The thiamine biosynthesis protein ThiS, from a Rhodospirillaceae bacterium, poses a problem of mixed chemistry. Nonpolar side chains (L24, Y30, P34) share the site with acids (E29, D33) and bases (K14, R36, R37, R68), so a binder must cover greasy surface while accommodating both kinds of charge.

Target: MSSEKTILLRINGKAGEYVACDLLALVAEYGLDPTRRGLACALNDEVVPHEAWRQTPVKHGDKVEIVRPLAGG

Starting antibody Fv: VH: QVQLVQSGAEVKKPGSSVKVSCEASGVRFNRGSMSWVRQAPGQGLEWMGGILLPIDDTNYAQKFQGRVTITADGLTSTVYMELSRLRSEDTAVYFCAREQYIVGPSYSLEIIWGQGTMVTVSA VL: DIQMTQSPSSLSASVGDRVTITCRASQSIDDYLNWYQQKPGKAPSLLIFSASRLQSGVPSRFSGSGSGTDFTLTISSLQPEDFATYYCQQSYDDPWTFGQGTKVEIK

Computed backbone of the complex, before any changes:
């Protein structure tokens, strides 16, 4: 049927195709809770504060690092 | 519409293994996470483990560490759970579940469940 | 592992009653708590996530509150279709753990 447009991103060193257009949506599409405290993101080697994720676009060729909080138990 | 369809019921002998499949449709498979949760007859829910699909990162509850293996096959959009060295207390319905975070004007969480697979372990 | 303790284990109530179910975590889980409804022979269905956020399509008579260690699910006016078992579940840390469940029976 219709296909969604995707962009090629590298997340945590692994290339993949994603639909998301901002960091908040990208974290959700990746499979993590986008509201989780302790998550940290960097876009092209610059840390992006959590409150700025929705307003931070991602585009084809971007490099994203998502750091998850350590398991407490 | 995301759907998870599991393989059929199984009857197993103690000491054997079972491998339950969970086929996903209506979703971009190599994204998101999948979990396995079981429920013994008349009992509550027990999380067994999960997989973060983009990087195949698995995590297992300590109770099942060493007996459970979760794998994914992107070609068939299927996640598998294999439980080895079965014993009678492993008799349960096994569910797969997918968390789906939706980011729109407000945040939402959906959890899509498979229909469940009954595994009976008896001599 | 984080232990989740529900109270009561079961209750009987009439249509129209206000029903309250509590859930206590063995350590702080902030607001990373979900509530599920499960009917016999079916998979659980999500009612509430993040302690108080109502899932789309869930009737407004359901509400959740709490943070930290003490959480409450409230059904403001019990309906016949609310006859089910309810589970809390923490998503703060692996492994996910569930409360033992609360069976709600209609008188």
């Amino acid at each position: 049927m219709s296909s969604e447009k995707t962009i090629l991103l590298r997340i945590n060193g692994k290339a993949g195709e994603y639909v998301a257009c901002d960091l908040l949506a990208l974290v959700a599409e990746y499979g993590l809770d986008p509201t989780r405290r302790g998550l940290a993101c960097a876009l092209n080697d610059e840390v992006v504060p959590h409150e700025a994720w929705r307003q931070t676009p991602v585009k084809h060729g971007d490099k994203v690092e998502i750091v998850r909080p350590l398991a407490g138990g | 519409q995301v759907q998870l369809v599991q393989s059929g019921a199984e009857v197993k002998k103690p000491g054997s293994s079972v491998k339950v499949s969970c086929e996903a449709s209506g979703v971009r498979f190599n994204r998101g996470s999948m979990s396995w949760v079981r429920q013994a007859p008349g009992q509550g829910l027990e999380w067994m483990g999960g997989i973060l699909l983009p990087i195949d990162d698995t995590n297992y509850a300590q109770k099942f560490q060493g007996r459970v293996t979760i794998t994914a096959d992107g070609l068939t959009s299927t996640v598998y759970m294999e439980l080895s060295r079965l014993r009678s207390e492993d008799t349960a319905v096994y569910f797969c579940a997918r968390e789906q975070y939706i980011v729109g004007p407000s945040y939402s969480l959906e959890i899509i469940w498979g229909q469940g697979t009954m595994v009976t372990v008896s001599a | 592992d984080i232990q989740m303790t529900q109270s009561p284990s079961s209750l009987s109530a009439s249509v129209g009653d206000r029903v309250t179910i509590t859930c206590r975590a063995s350590q702080s889980i902030d607001d990373y708590l979900n509530w599920y409804q499960q009917k016999p022979g079916k998979a659980p269905s999500l009612l509430i996530f993040s302690a108080s956020r109502l899932q789309s399509g869930v009737p407004s008579r359901f509400s959740g509150s709490g943070s930290g260690t003490d959480f409450t699910l409230t059904i403001s006016s019990l309906q016949p279709e609310d006859f089910a078992t309810y589970y809390c579940q923490q998503s703060y840390d692996d492994p996910w753990t569930f409360g033992q469940g609360t069976k709600v029976e209609i008188k």

Nothing here is measured in a lab: structures and outcomes alike are computed. H: and L: mark the binder's heavy and light chains, each numbered sequentially, and target residues have no prefix. Each step edits the parent, the best design so far.

## Step 1: Leucines in CDR-H2

True or false: I to L at position H:55 with D to L at H:57 weakens predicted binding. True. H:I55 rests against K14, whereas leucine only grazes N12, K14 and Y30. H:L57 cannot keep the salt bridge to R68, suggesting that this polar corner needs a charged partner.

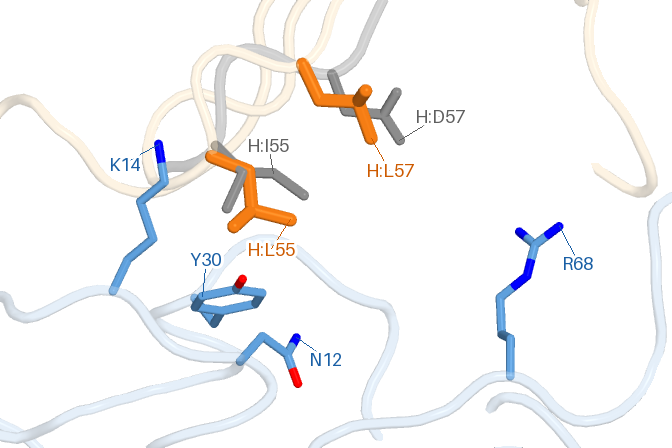
Leucines at H:55 and H:57 near N12, K14, Y30 and R68, with old side chains gray, new ones orange and target residues blue. The close-ups each come from a single predicted structure, whose polar contacts are dashed; some don't hold up in repeat predictions, and the text doesn't count them.

## Step 2: CDR-H1 and CDR-H2

Does predicted binding improve with R to E at H:31 and I to F at H:55? No, it is far worse. H:R31 lies against E17, Y18 and E29, where another acid may be repelled, and phenylalanine may crowd K14. The variant has no reliable modelled placement, so both ideas are inferences.

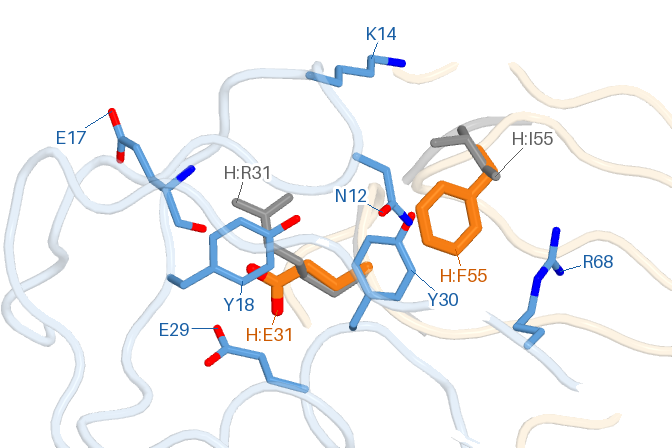
H:E31 and H:F55, overlaid on the parent's pose, near K14, E17, Y18 and E29.

## Step 3: The light-chain loops

Would ordering D to T at L:30 with Y to Q at L:92 give me a better binder? No, a predicted equivalent. The L:30 salt bridge to R37 goes at no apparent cost. L:92 bonds to R36 through its backbone, which glutamine also supplies.

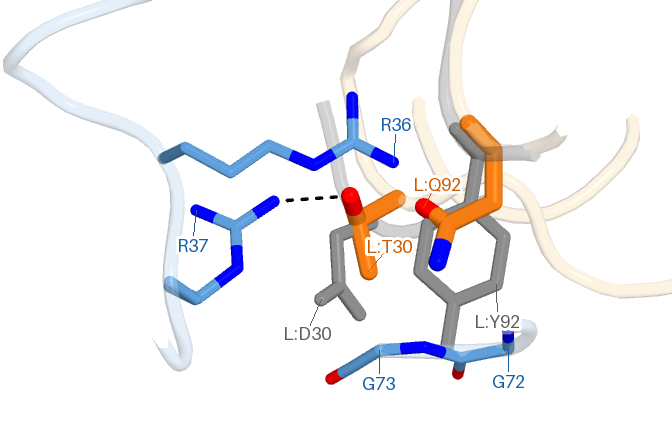
L:T30 and L:Q92 near R36 and R37.

## Step 4: The base of CDR-H3

True or false: E to N at H:99 with I to F at H:111 lowers predicted affinity. True. Neither position steadily touches the target before or after, so contacts do not explain the loss.

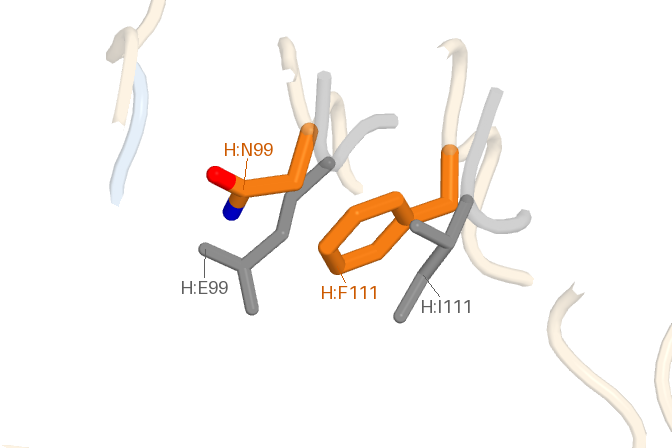
H:N99 and H:F111, with no target residue close enough to draw.

## Step 5: Proline and tyrosine

Is binding predicted to improve with P to V at H:54 and Y to G at L:92? No, it worsens. H:P54 contacts Y30 and bonds to K14, but valine meets Y18 instead, and H:G32 switches its backbone bond from Y30 to E29. L:G92 keeps its bond to R36, so heavy-chain slippage is a plausible cause.

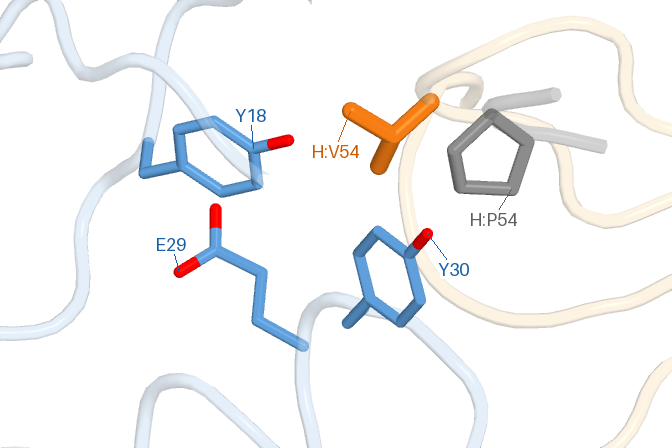
H:V54 near Y18, E29 and Y30.

## Step 6: An acid and a base

Would ordering D to E at H:57 with Y to K at L:32 give me a better binder? Yes, by prediction, and this becomes the parent. H:57 keeps its bridge to R68. L:32 trades contacts with R36 and R37 for a salt bridge to D33 and a hydrogen bond to T35, while L:D93 now pairs with R36. This charge matching probably helps, though neither edit is tested alone.

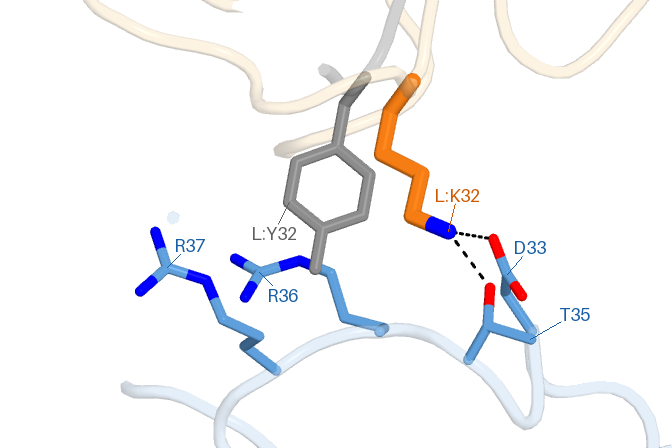
L:K32 near D33, T35, R36 and R37.

## Step 7: Two nonpolar positions

True or false: L to P at H:52 with V to I at H:103 reduces predicted binding. True, sharply, and no dependable pose emerges. In the parent, H:L52 covers Y30, G31 and L32, and H:V103 fits against L24, A25, A28 and P34. Proline might distort CDR-H2, or isoleucine might overfill its space.

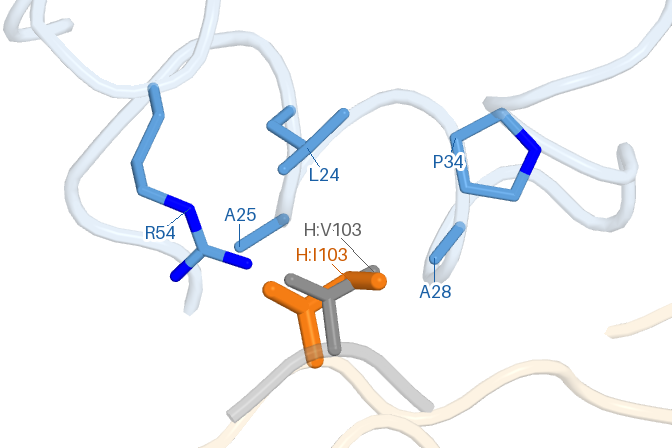
H:I103 near L24, A25, A28 and P34.

## Step 8: Charges in CDR-H2

Does modelled binding improve with I to E at H:55 and E to R at H:57? Yes, and both carry forward. Where isoleucine simply leans on K14, H:E55 hydrogen-bonds to N12 and Y30, bonds through its backbone to K14 and takes over the R68 salt bridge. That network seems to outweigh placing H:R57 beside the like-charged R68.

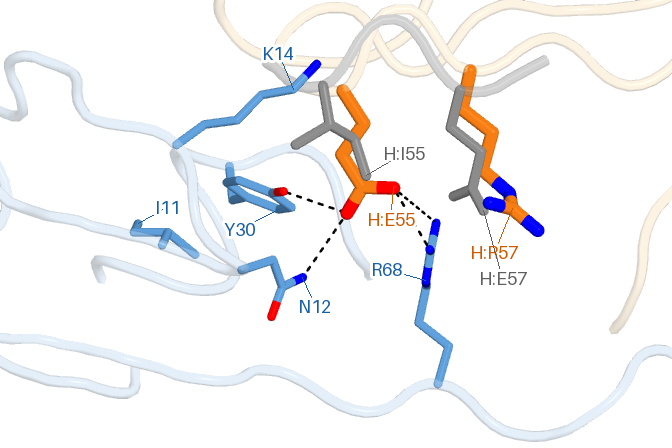
H:E55 and H:R57 near N12, K14, Y30 and R68.

## Step 9: Similar shapes

Would ordering R to K at H:31 with V to T at H:103 give me a better binder? No, a predicted equivalent, so the parent stays. Lysine loses the E29 salt bridge but keeps the bond to E17's backbone. Threonine, branched like valine, still touches L24 and A25.

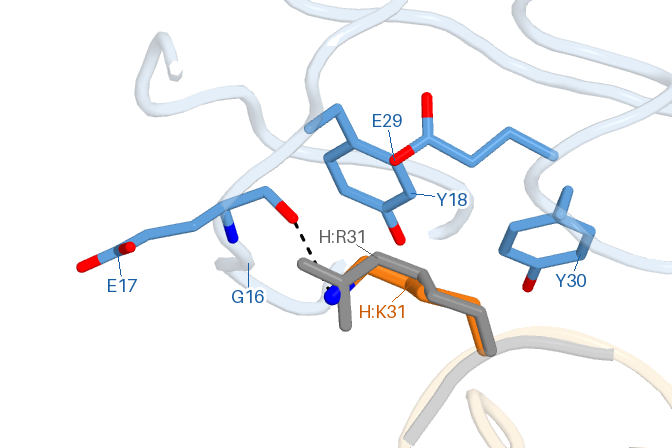
H:K31 near E17, Y18 and E29.

## Step 10: Branched side chains

True or false: Y to I at H:101 with K to V at L:32 weakens predicted binding. True, by a wide margin. Isoleucine keeps A28, D33 and P34 but releases G31 and L32. Valine abandons D33, T35 and R36, and the L:D93 bridge to R36 also goes. Losing this polar network is the likelier cause.

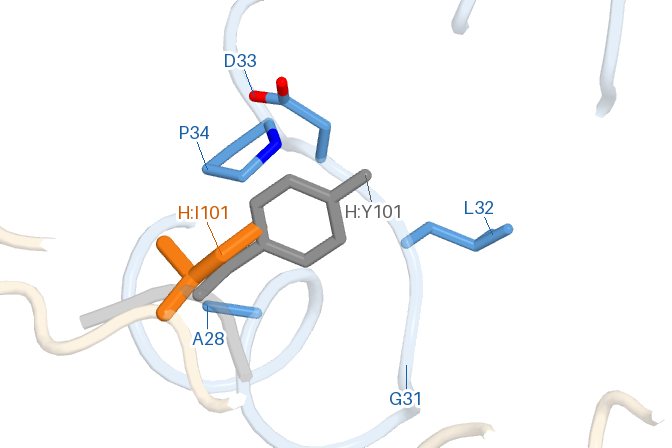
H:I101 near A28, G31, L32, D33 and P34.

## Step 11: Lysine and glutamine

Does predicted affinity rise with R to K at H:57 and Y to Q at L:92? No, it stays about level. Unlike arginine, H:K57 does not stay near R68. L:Q92 stops packing against R36 but retains the backbone bond, so neither original side chain looks essential.

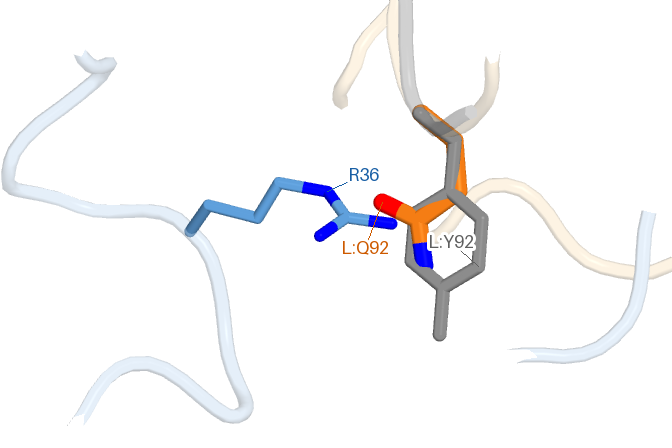
L:Q92 beside R36.

## Step 12: Two serines

Would ordering L to S at H:52 with D to S at L:30 give me a better binder? No, a far worse one by prediction. H:52 leaves G31, H:E55 loses its bonds to N12 and Y30, and L:30 releases R37. Since step 3 tolerates that last loss, suspicion falls on H:52, where leucine may brace the loop.

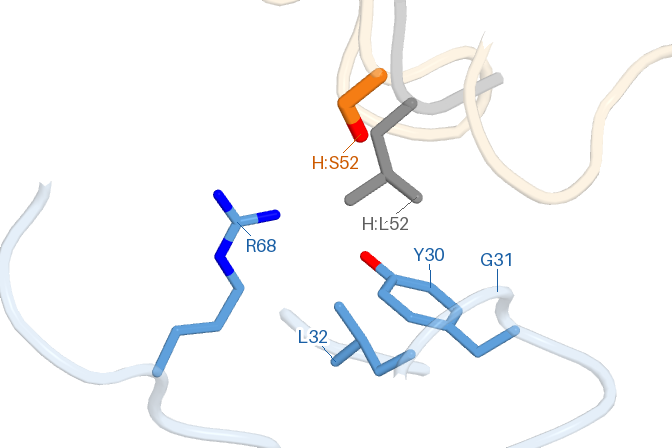
H:S52 near Y30, G31, L32 and R68.

## Step 13: Heavy-chain charges

True or false: R to E at H:57 with Y to K at H:101 lowers predicted affinity. True. H:E57 regains the R68 bridge, but H:K101 keeps only D33 and P34 from tyrosine's footprint. A charge may suit that largely nonpolar patch poorly, or the acids at H:55 and H:57 may compete.

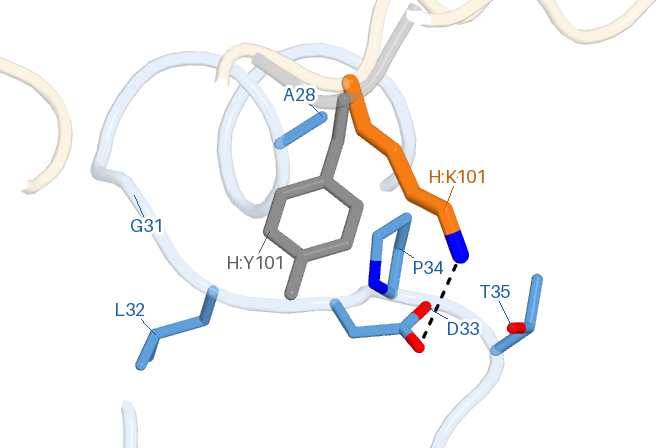
H:K101 near A28, L32, D33 and P34.

## Step 14: Within CDR-L1

Is predicted binding stronger with D to N at L:30 and K to R at L:32? No, weaker. L:N30 drops the R37 bridge. L:R32 holds D33 and T35, but it and L:Y92 no longer rest against R36. Perhaps the bulkier arginine fits less neatly.

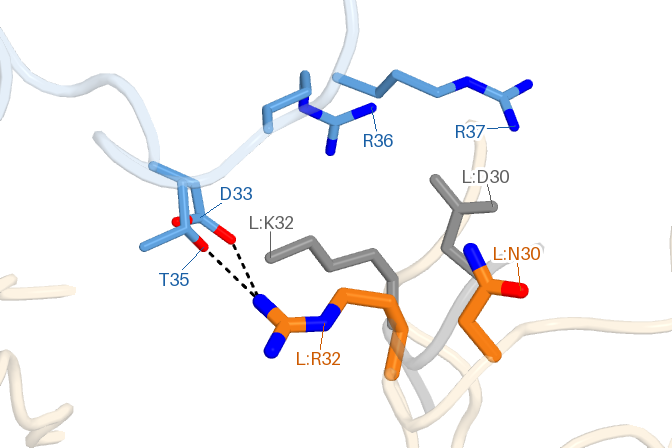
L:R32 and L:N30 near D33, T35, R36 and R37.

## Step 15: Two asparagines

Would ordering Y to N at H:101 with Q to N at L:27 give me a better binder? No, a predicted equivalent. L:27 has no lasting contact either way. H:N101 touches only A28 and P34, so tyrosine's broad coverage appears dispensable, and lost coverage alone is unlikely to explain steps 10 and 13.

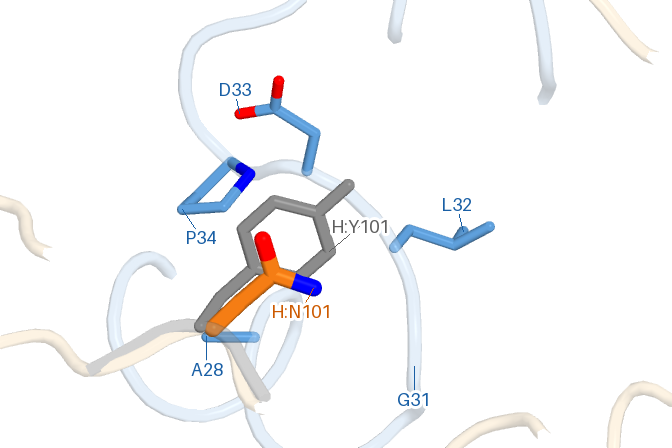
H:N101 near A28, L32, D33 and P34.

## Step 16: The two CDR3 loops

True or false: Y to F at H:107 with D to E at L:93 weakens predicted binding. False; it is about the same. H:F107 loses the hydrogen bond to D33 but still covers P34 and T35. L:E93 gives up the R36 bridge and merely brushes A71. Neither polar link seems necessary.

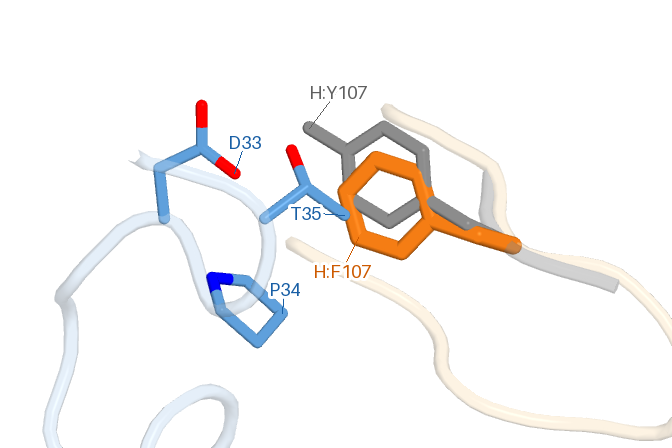
H:F107 near D33, P34 and T35.

## Step 17: Aromatic rings

Does modelled binding improve with R to Y at H:57 and Y to Q at H:107? No, it declines. H:Y57 only skims R68, and H:Q107 loses the D33 bond and firm contact with P34 and T35. Together with step 16, this suggests that the ring at H:107 matters more than its hydroxyl.

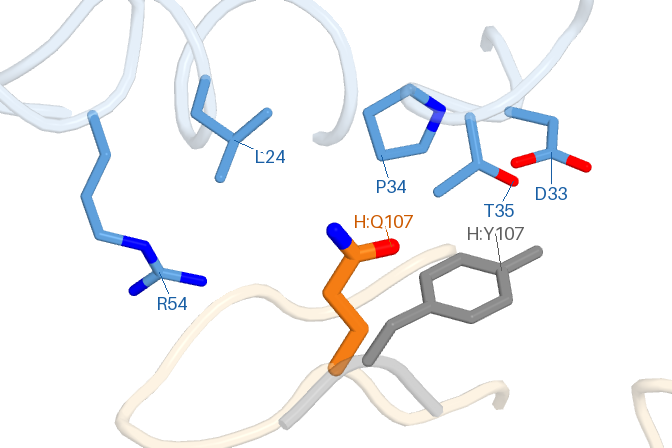
H:Q107 near D33, P34 and T35.

## What this target wants

The best design comes from step 8 and carries L:K32, H:E55 and H:R57. It is predicted to bind far better than the start, with a confidently modelled interface.

Final design: VH: QVQLVQSGAEVKKPGSSVKVSCEASGVRFNRGSMSWVRQAPGQGLEWMGGILLPEDRTNYAQKFQGRVTITADGLTSTVYMELSRLRSEDTAVYFCAREQYIVGPSYSLEIIWGQGTMVTVSA VL: DIQMTQSPSSLSASVGDRVTITCRASQSIDDKLNWYQQKPGKAPSLLIFSASRLQSGVPSRFSGSGSGTDFTLTISSLQPEDFATYYCQQSYDDPWTFGQGTKVEIK

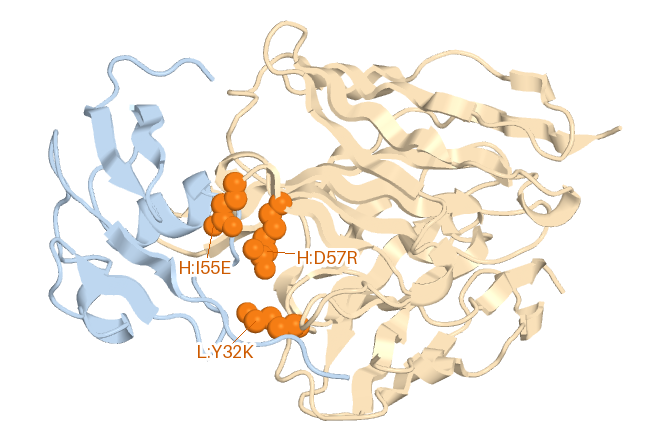
The final complex, with the target pale blue, the binder pale orange and side chains that differ from the start as orange spheres.

Because edits come in pairs, preferences at single positions are inferences. The predictions favor lysine at L:32 facing D33 and T35, and glutamate at H:55 among N12, Y30 and R68. Around these they favor a base at H:31, leucine at H:52, proline at H:54, a small branched residue at H:103 and an aromatic ring at H:107.

There is some freedom at H:57 (arginine or lysine), H:101 (tyrosine or asparagine), L:92 and L:93. The predictions discourage an acid at H:31, proline or serine at H:52, valine or arginine at L:32, and changes at the base of CDR-H3. An extra salt bridge is no guarantee of a predicted gain, so judge each charge together with its neighbors.